The target is UPF0235 protein Desaf_3000 from Desulfovibrionaceae.

Target sequence: MKRSSATSAASALPGCVISIEPGVWRLNIWVQPGANRNEPVGLYQDCCKIKLSAPPVDNKANKALVVYIAGLLGLRKNQVLLENGLTSRRKSLLIHSATEPKWSAVMMD

Starting nanobody, numbered sequentially along the chain: QVQLQESGGGLVQAGGSLRLSCAASGSISEPALMTWYRQAPGKQREWVATMFITGTIYYASSVEGRFTLSRDNAKNTVYLQMNSLKPEDTAVYYCNLRQQFGSYWGQGTQVTVSS

The two are predicted to dock like this:
Amino acid sequence: MKRSSATSAASALPGCVISIEPGVWRLNIWVQPGANRNEPVGLYQDCCKIKLSAPPVDNKANKALVVYIAGLLGLRKNQVLLENGLTSRRKSLLIHSATEPKWSAVMMD
Amino acid sequence: QVQLQESGGGLVQAGGSLRLSCAASGSISEPALMTWYRQAPGKQREWVATMFITGTIYYASSVEGRFTLSRDNAKNTVYLQMNSLKPEDTAVYYCNLRQQFGSYWGQGTQVTVSS
Repeated sequence: MKRSSATSAASALPGCVISIEPGVWRLNIWVQPGANRNEPVGLYQDCCKIKLSAPPVDNKANKALVVYIAGLLGLRKNQVLLENGLTSRRKSLLIHSATEPKWSAVMMD
Repeated sequence: QVQLQESGGGLVQAGGSLRLSCAASGSISEPALMTWYRQAPGKQREWVATMFITGTIYYASSVEGRFTLSRDNAKNTVYLQMNSLKPEDTAVYYCNLRQQFGSYWGQGTQVTVSS
């Protein structure tokens, strides 16, 4: 008889993603601002490197990142929380979702 | 700013029950996660249970079936009903509220379960 844990056909998490608790993950981001368009560029150390085109104004860049990541993962923006890095290129986002996001969307390509 | 106040802790015999409350006050706009953690002396903080704004609830395996989260939106309060308590549940219990830009902690409430 198959155990209930067998329903977790879990894929390995990318180096930029850590499972925190059920339905909650931390996504570490390295932001490269001033790009022509928003795009993920792959791993940089323990972060997913993300190019952003948003202007270099305080909260506008952070809001743009939250909206962009939510869009890539197919989530509403209130499912993406900026945990740390308000003024840093290195940012930690908490992602909460009843269904595990497709993390490939925040990786390169 | 948001202030969180835990209450309802105390001393109880094994097999007993307690109900913890986490009351939030201040400028609460979009709470995303309400979480209980606990920390026993000399141990790392342990996740207990999380409620999403949508009402979805997850429990740690060590408490599932014994603990129940609920909320009263009119009072901005989350409750942790703890039944069938064991000495291993002895800890300071902390609530945490996370918003899109902000995370807030209470000061904790002590729960002691005697054998």

All structures and outcomes here are computed predictions, plausible but not verified by experiment.

## Variant 1: T50->A

The binder's T50, in CDR2, hydrogen bonds to the target's E21. With T50->A, predicted affinity is far lower than for the template (the best design so far, here the starting nanobody). No reliable binding pose emerges. Alanine has no hydroxyl to offer the carboxylate, which suggests that E21 needs polar partners when the binder covers it.

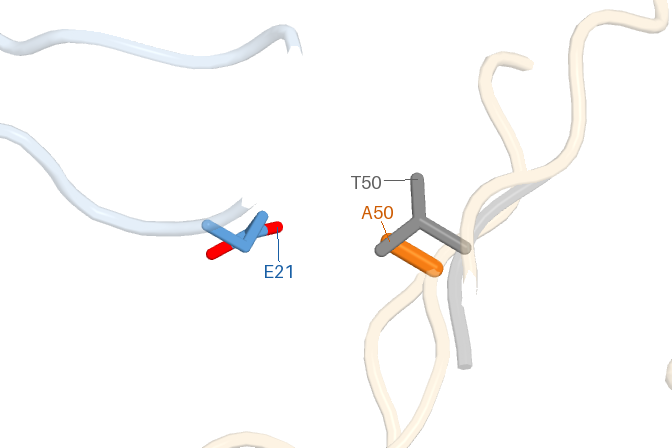
T50->A beside target E21, with the old side chain in gray, the new one in orange and the target in blue. The close-ups each come from a single predicted structure, whose polar contacts are dashed; the text counts only contacts that most of the models share.

## Variant 2: L33->N, R98->Q, Q99->F

In CDR1, L33 rests against target V24, L81 and H96. In CDR3, R98 lies against target L94, and Q99 only grazes target L81. Together, the swaps lower predicted affinity sharply, and the model cannot place the binder with confidence. A polar asparagine probably suits the largely hydrophobic patch poorly, but the three effects cannot be separated.

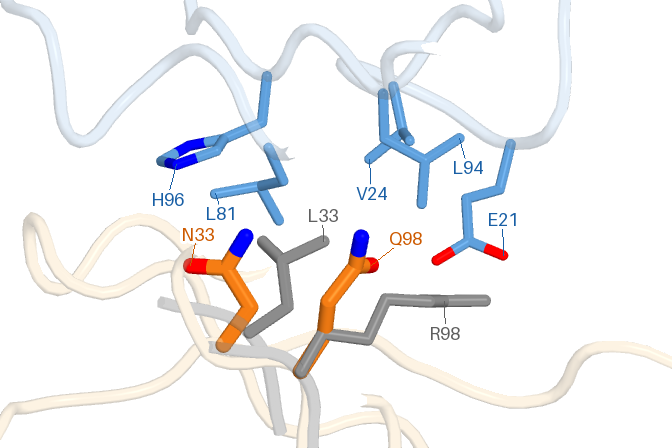
L33->N and R98->Q overlaid on the template's pose, with target E21, V24, L81, L94 and H96.

## Variant 3: L33->F, F101->E

L33 sits on the target's V24, L81 and H96, while F101 in CDR3 contacts the target's K63 and L82. This variant is predicted to be a weaker binder than the template, and its pose is uncertain. The new ring may crowd the patch at 33, or glutamate may be a poor neighbor for target L82.

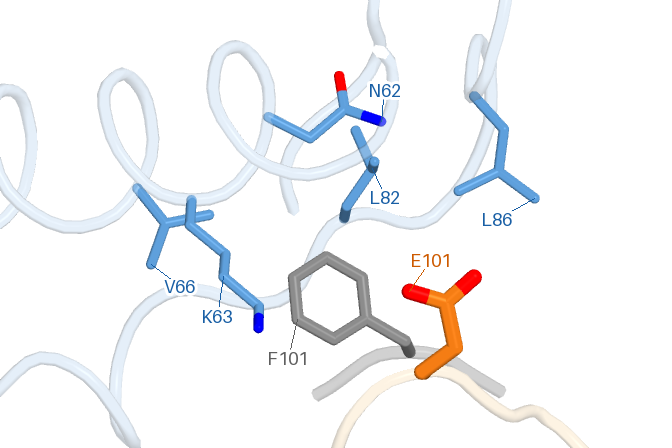
F101->E overlaid on the template's pose, near target N62, K63, V66, L82 and L86.

## Variant 4: L33->Y

This time the leucine facing target V24, L81 and H96 changes alone. The calculations indicate that L33->Y strongly disfavors complex formation, and they give no dependable pose. Tyrosine is longer and more rigid than leucine and ends in a hydroxyl, so it likely fits badly in a space suited to a compact aliphatic group.

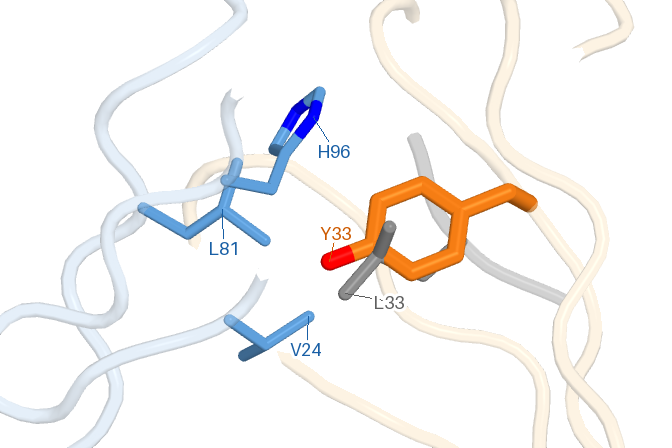
L33->Y overlaid on the template's pose, with target V24, L81 and H96.

## Variant 5: A32->S, R98->K

A32 in CDR1 touches target L81, and R98 touches target L94. With both swaps, predicted binding comes out much weaker than for the template, with no convincing pose. Each looks conservative, yet serine adds polarity beside a leucine, and lysine keeps arginine's charge without its flat, multi-donor guanidinium group. Either could be responsible.

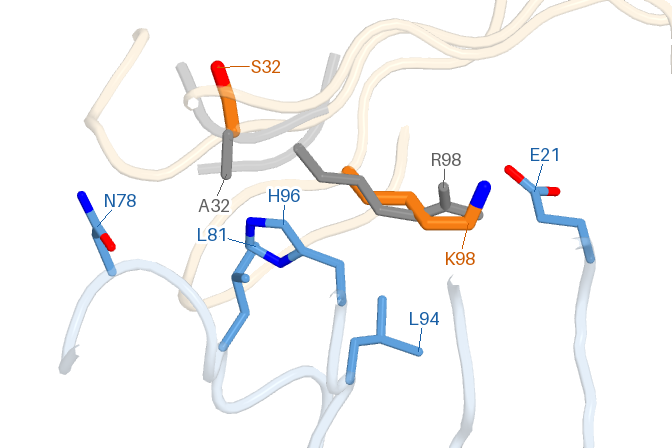
R98->K and A32->S, with target E21, N78, L81, L94 and H96.

## Variant 6: Y58->F

Y58 in CDR2 lies over the target's loop residues P22 and G23 and hydrogen bonds to the backbone of target A98. For Y58->F, predicted affinity is higher, and this variant becomes the template.

The ring keeps P22 and G23 and now packs against A98, so the hydroxyl appears dispensable. Elsewhere, binder T35 gains a hydrogen bond to target E21. F101 takes over from Q100 in pairing backbone to backbone with target L82, while Q100 bonds to that backbone through its side chain and lets go of target K77. These shifts may contribute to the gain.

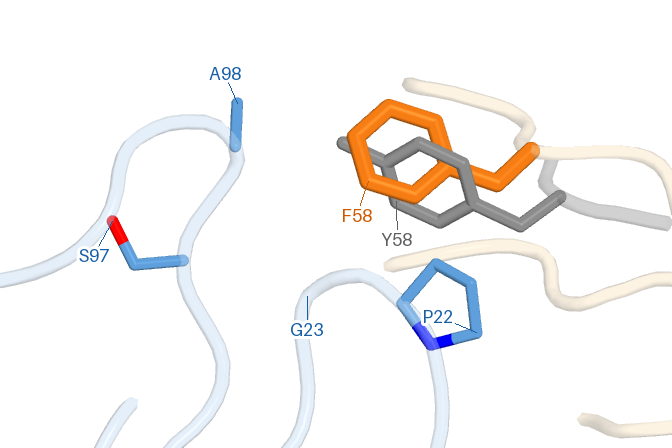
Y58->F with target P22, G23, S97 and A98.

## Variant 7: F58->V

The template's F58 covers target P22, G23 and A98. Replacing it with valine lowers predicted affinity. V58 makes no lasting contact with the target, and the backbone bond between binder F101 and target L82 disappears too. Valine is hydrophobic but apparently too short to reach these loops.

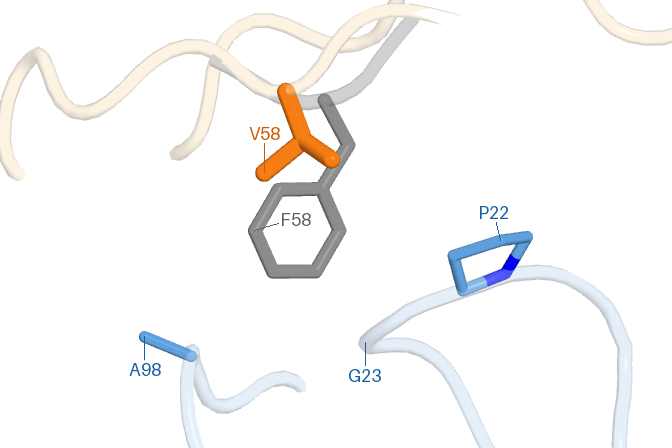
F58->V with target P22, G23 and A98.

## Variant 8: I53->F, R98->L, F101->Y

I53 in CDR2 contacts target N78 and H96. In this template, R98 forms a salt bridge with target E21 as well as touching L94, and F101 lies against target L82 and L86 while bonding to the L82 backbone. The variant is predicted to be a far weaker binder and has no trustworthy pose. Leucine cannot make the salt bridge, a plausible cost, though added bulk at 53 or the hydroxyl at 101 could also matter.

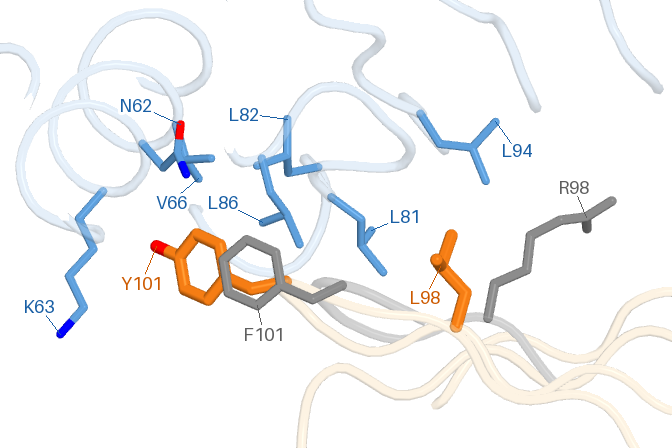
F101->Y and R98->L, with target N62, K63, V66, L81, L82, L86 and L94.

## Variant 9: I53->A, F101->L

I53 rests on target N78 and H96, and F101 on target L82 and L86. The calculations indicate that this pair of swaps favors complex formation, and both carry into the new template.

A53 hydrogen bonds to target H96 through its backbone. L101 preserves the contacts of phenylalanine, including the backbone bond, and adds target N84. Binder L33 and T54 pick up target L81 and Q79 respectively, while Q100 loses its bond to the backbone of target V80. Smaller side chains may let the loops settle closer, although neither swap is tested alone.

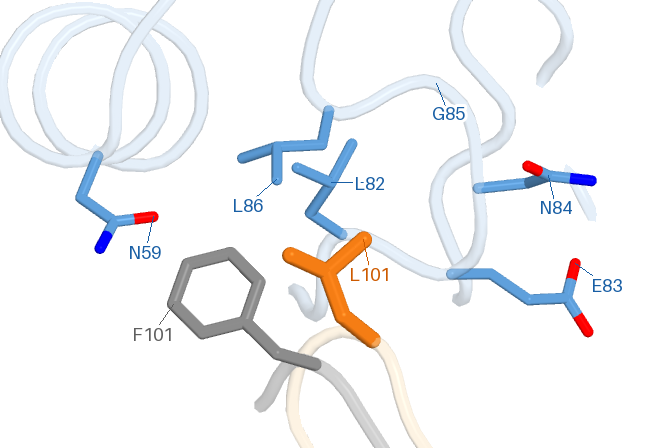
F101->L with target N59, L82, E83, N84, G85 and L86.

## Variant 10: L33->I

L33 touches target V24, L81 and H96. With isoleucine there, predicted binding comes out about equal to the template's, so leucine stays. I33 retains only the H96 contact. Keeping the same size and hydrophobicity seems to matter more than the exact set of neighbors.

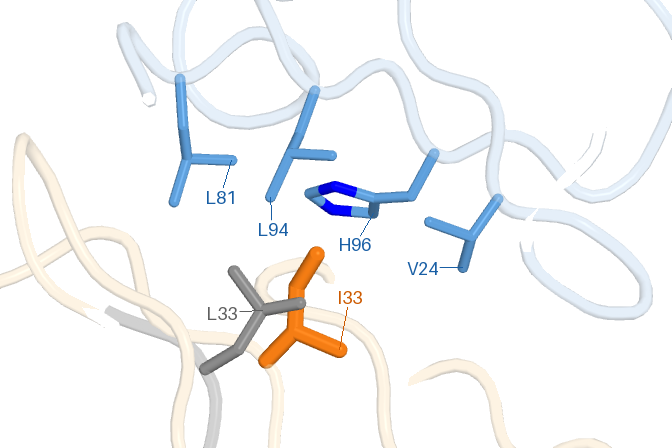
L33->I with target V24, L81, L94 and H96.

## Variant 11: L33->I, F52->L, Q100->S

L33 faces the same target patch, and F52 in CDR2 contacts target G23, H96 and S97. Q100 leans on target L81 and hydrogen bonds to the L82 backbone. Predicted affinity is higher than the template's, and all three swaps are carried forward.

I33 touches V24 and H96, L52 keeps the contacts of phenylalanine, and S100 keeps the hydrogen bond while giving up L81. Binder T35 now packs against target E21, and T56 against target A98, but the A53 bond to H96 and the L101 contact with N84 are lost. Since L33->I is neutral alone, the gain probably comes from the smaller residues at 52 and 100, or from the combination.

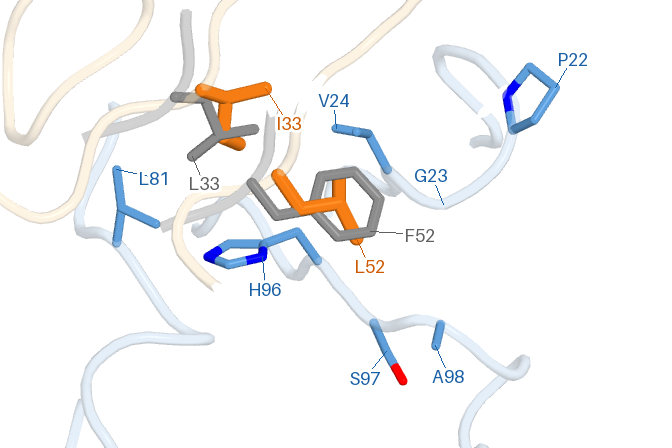
F52->L and L33->I, with target P22, G23, V24, L81, H96, S97 and A98.

## Variant 12: I33->T

I33 sits against target V24 and H96. Changing it to threonine lowers predicted affinity greatly and leaves the pose unresolved. Threonine is branched like isoleucine but smaller and polar. Taken with the earlier swaps here, this points to a need for a medium-sized, nonpolar side chain.

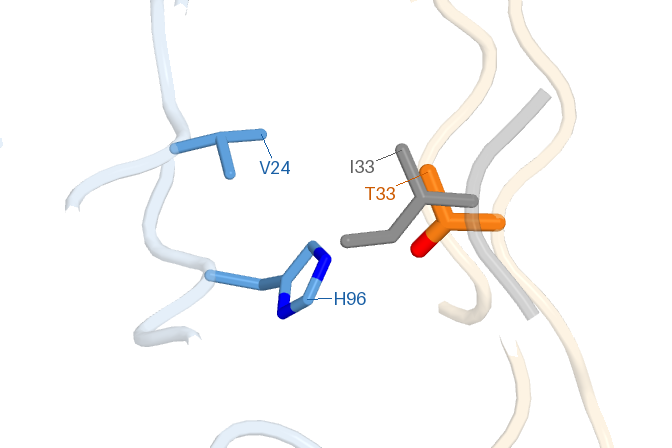
I33->T with target V24 and H96.

## Variant 13: F58->L, S100->N

F58 covers target P22, G23 and A98, and S100 bonds to the backbone of target L82. The variant is predicted to bind about as well as the template, which stays unchanged.

L58 only brushes P22 and G23, and binder T56 loses target A98. Meanwhile N100 keeps the hydrogen bond and reaches target L81, and L101 regains target N84. Gains in CDR3 may offset losses in CDR2.

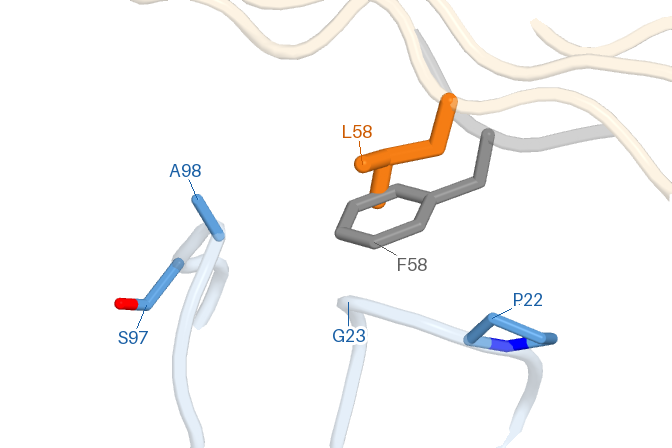
F58->L with target P22, G23, S97 and A98.

## Variant 14: S100->L

The hydroxyl of S100 hydrogen bonds to the backbone of target L82. The calculations indicate that leucine here disfavors complex formation. L100 touches L82 but cannot supply that bond. Glutamine, serine and asparagine all can, so a polar side chain is likely worth more here than extra hydrophobic contact.

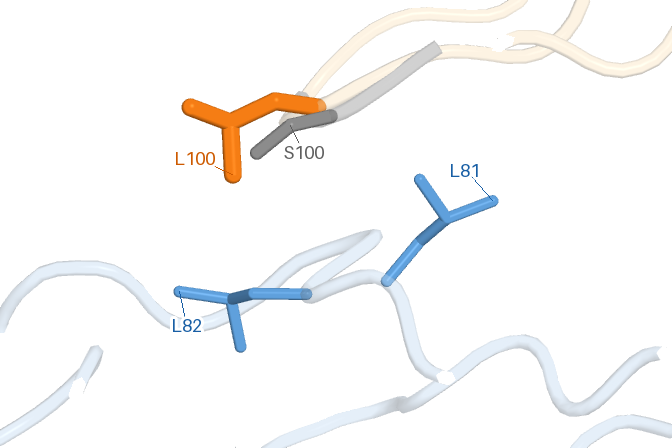
S100->L with target L81 and L82.

## Variant 15: T35->Y, L52->A, L101->N

T35 in CDR1 touches and hydrogen bonds to target E21. L52 contacts target G23, H96 and S97, and L101 lies against target L82 and L86, pairing with the L82 backbone. With these swaps, predicted binding comes out far weaker, and no credible pose is found. Tyrosine may crowd E21, while alanine and asparagine give up hydrophobic surface. Their individual shares are unknown.

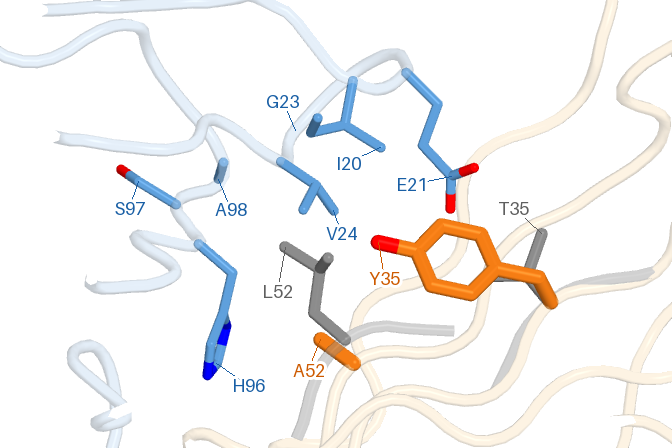
L52->A and T35->Y overlaid on the template's pose, with target I20, E21, G23, V24, H96, S97 and A98.

## Variant 16: L101->R

L101 packs against target L82 and L86 and makes the backbone bond to L82. For L101->R, predicted affinity is far lower than the template's. R101 holds no stable target contact, and binder P31 loses target L81, although I33 gains it. A long, charged side chain probably suits the two leucines poorly, and the backbone bond is lost along with the packing.

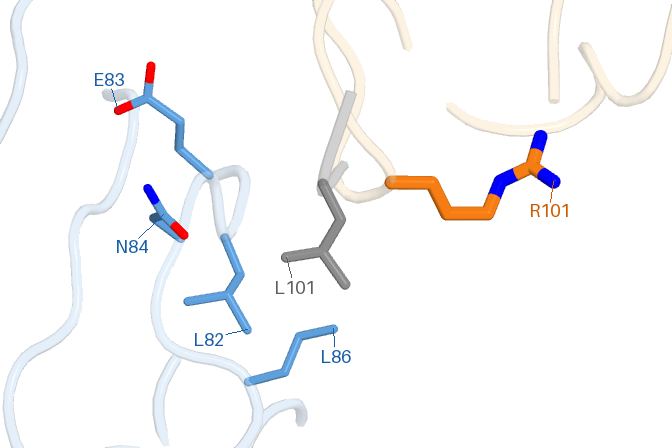
L101->R with target L82, E83, N84 and L86.

## The final design and what the target favors

The best design overall is variant 11, which carries L33->I, F52->L, I53->A, Y58->F, Q100->S and F101->L. It is predicted to bind far better than the starting nanobody, with a confidently modelled interface.

Final sequence: QVQLQESGGGLVQAGGSLRLSCAASGSISEPAIMTWYRQAPGKQREWVATMLATGTIFYASSVEGRFTLSRDNAKNTVYLQMNSLKPEDTAVYYCNLRQSLGSYWGQGTQVTVSS

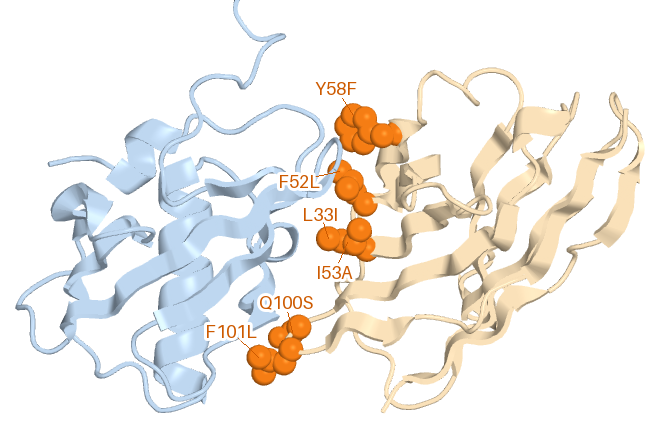
The whole final complex, with the target in pale blue, the binder in pale orange and side chains that differ from the start as orange spheres.

The predictions favor surrounding target E21 with polar partners: hydrogen bonds from binder T35, Y37 and T50, and a salt bridge from R98. Removing the T50 hydroxyl alone carries a large predicted cost. Every variant that replaces R98 also fares badly, though each includes other swaps.

Around this polar center, the model prefers well-fitted hydrophobic side chains. Binder position 33 takes leucine or isoleucine against target V24 and H96, and leucine serves at 52 against target G23, H96 and S97. Position 58 needs enough reach for target P22 and G23: phenylalanine is preferred to tyrosine, and leucine is tolerated alongside S100->N.

At the target's L82 strand, the predictions favor a hydrogen-bonding side chain at binder position 100, followed by a nonpolar residue such as leucine at 101 that pairs with the backbone and packs against L82 and L86. They argue against aromatic or polar residues at 33, a short side chain at 58, a purely hydrophobic one at 100 and a charge at 101.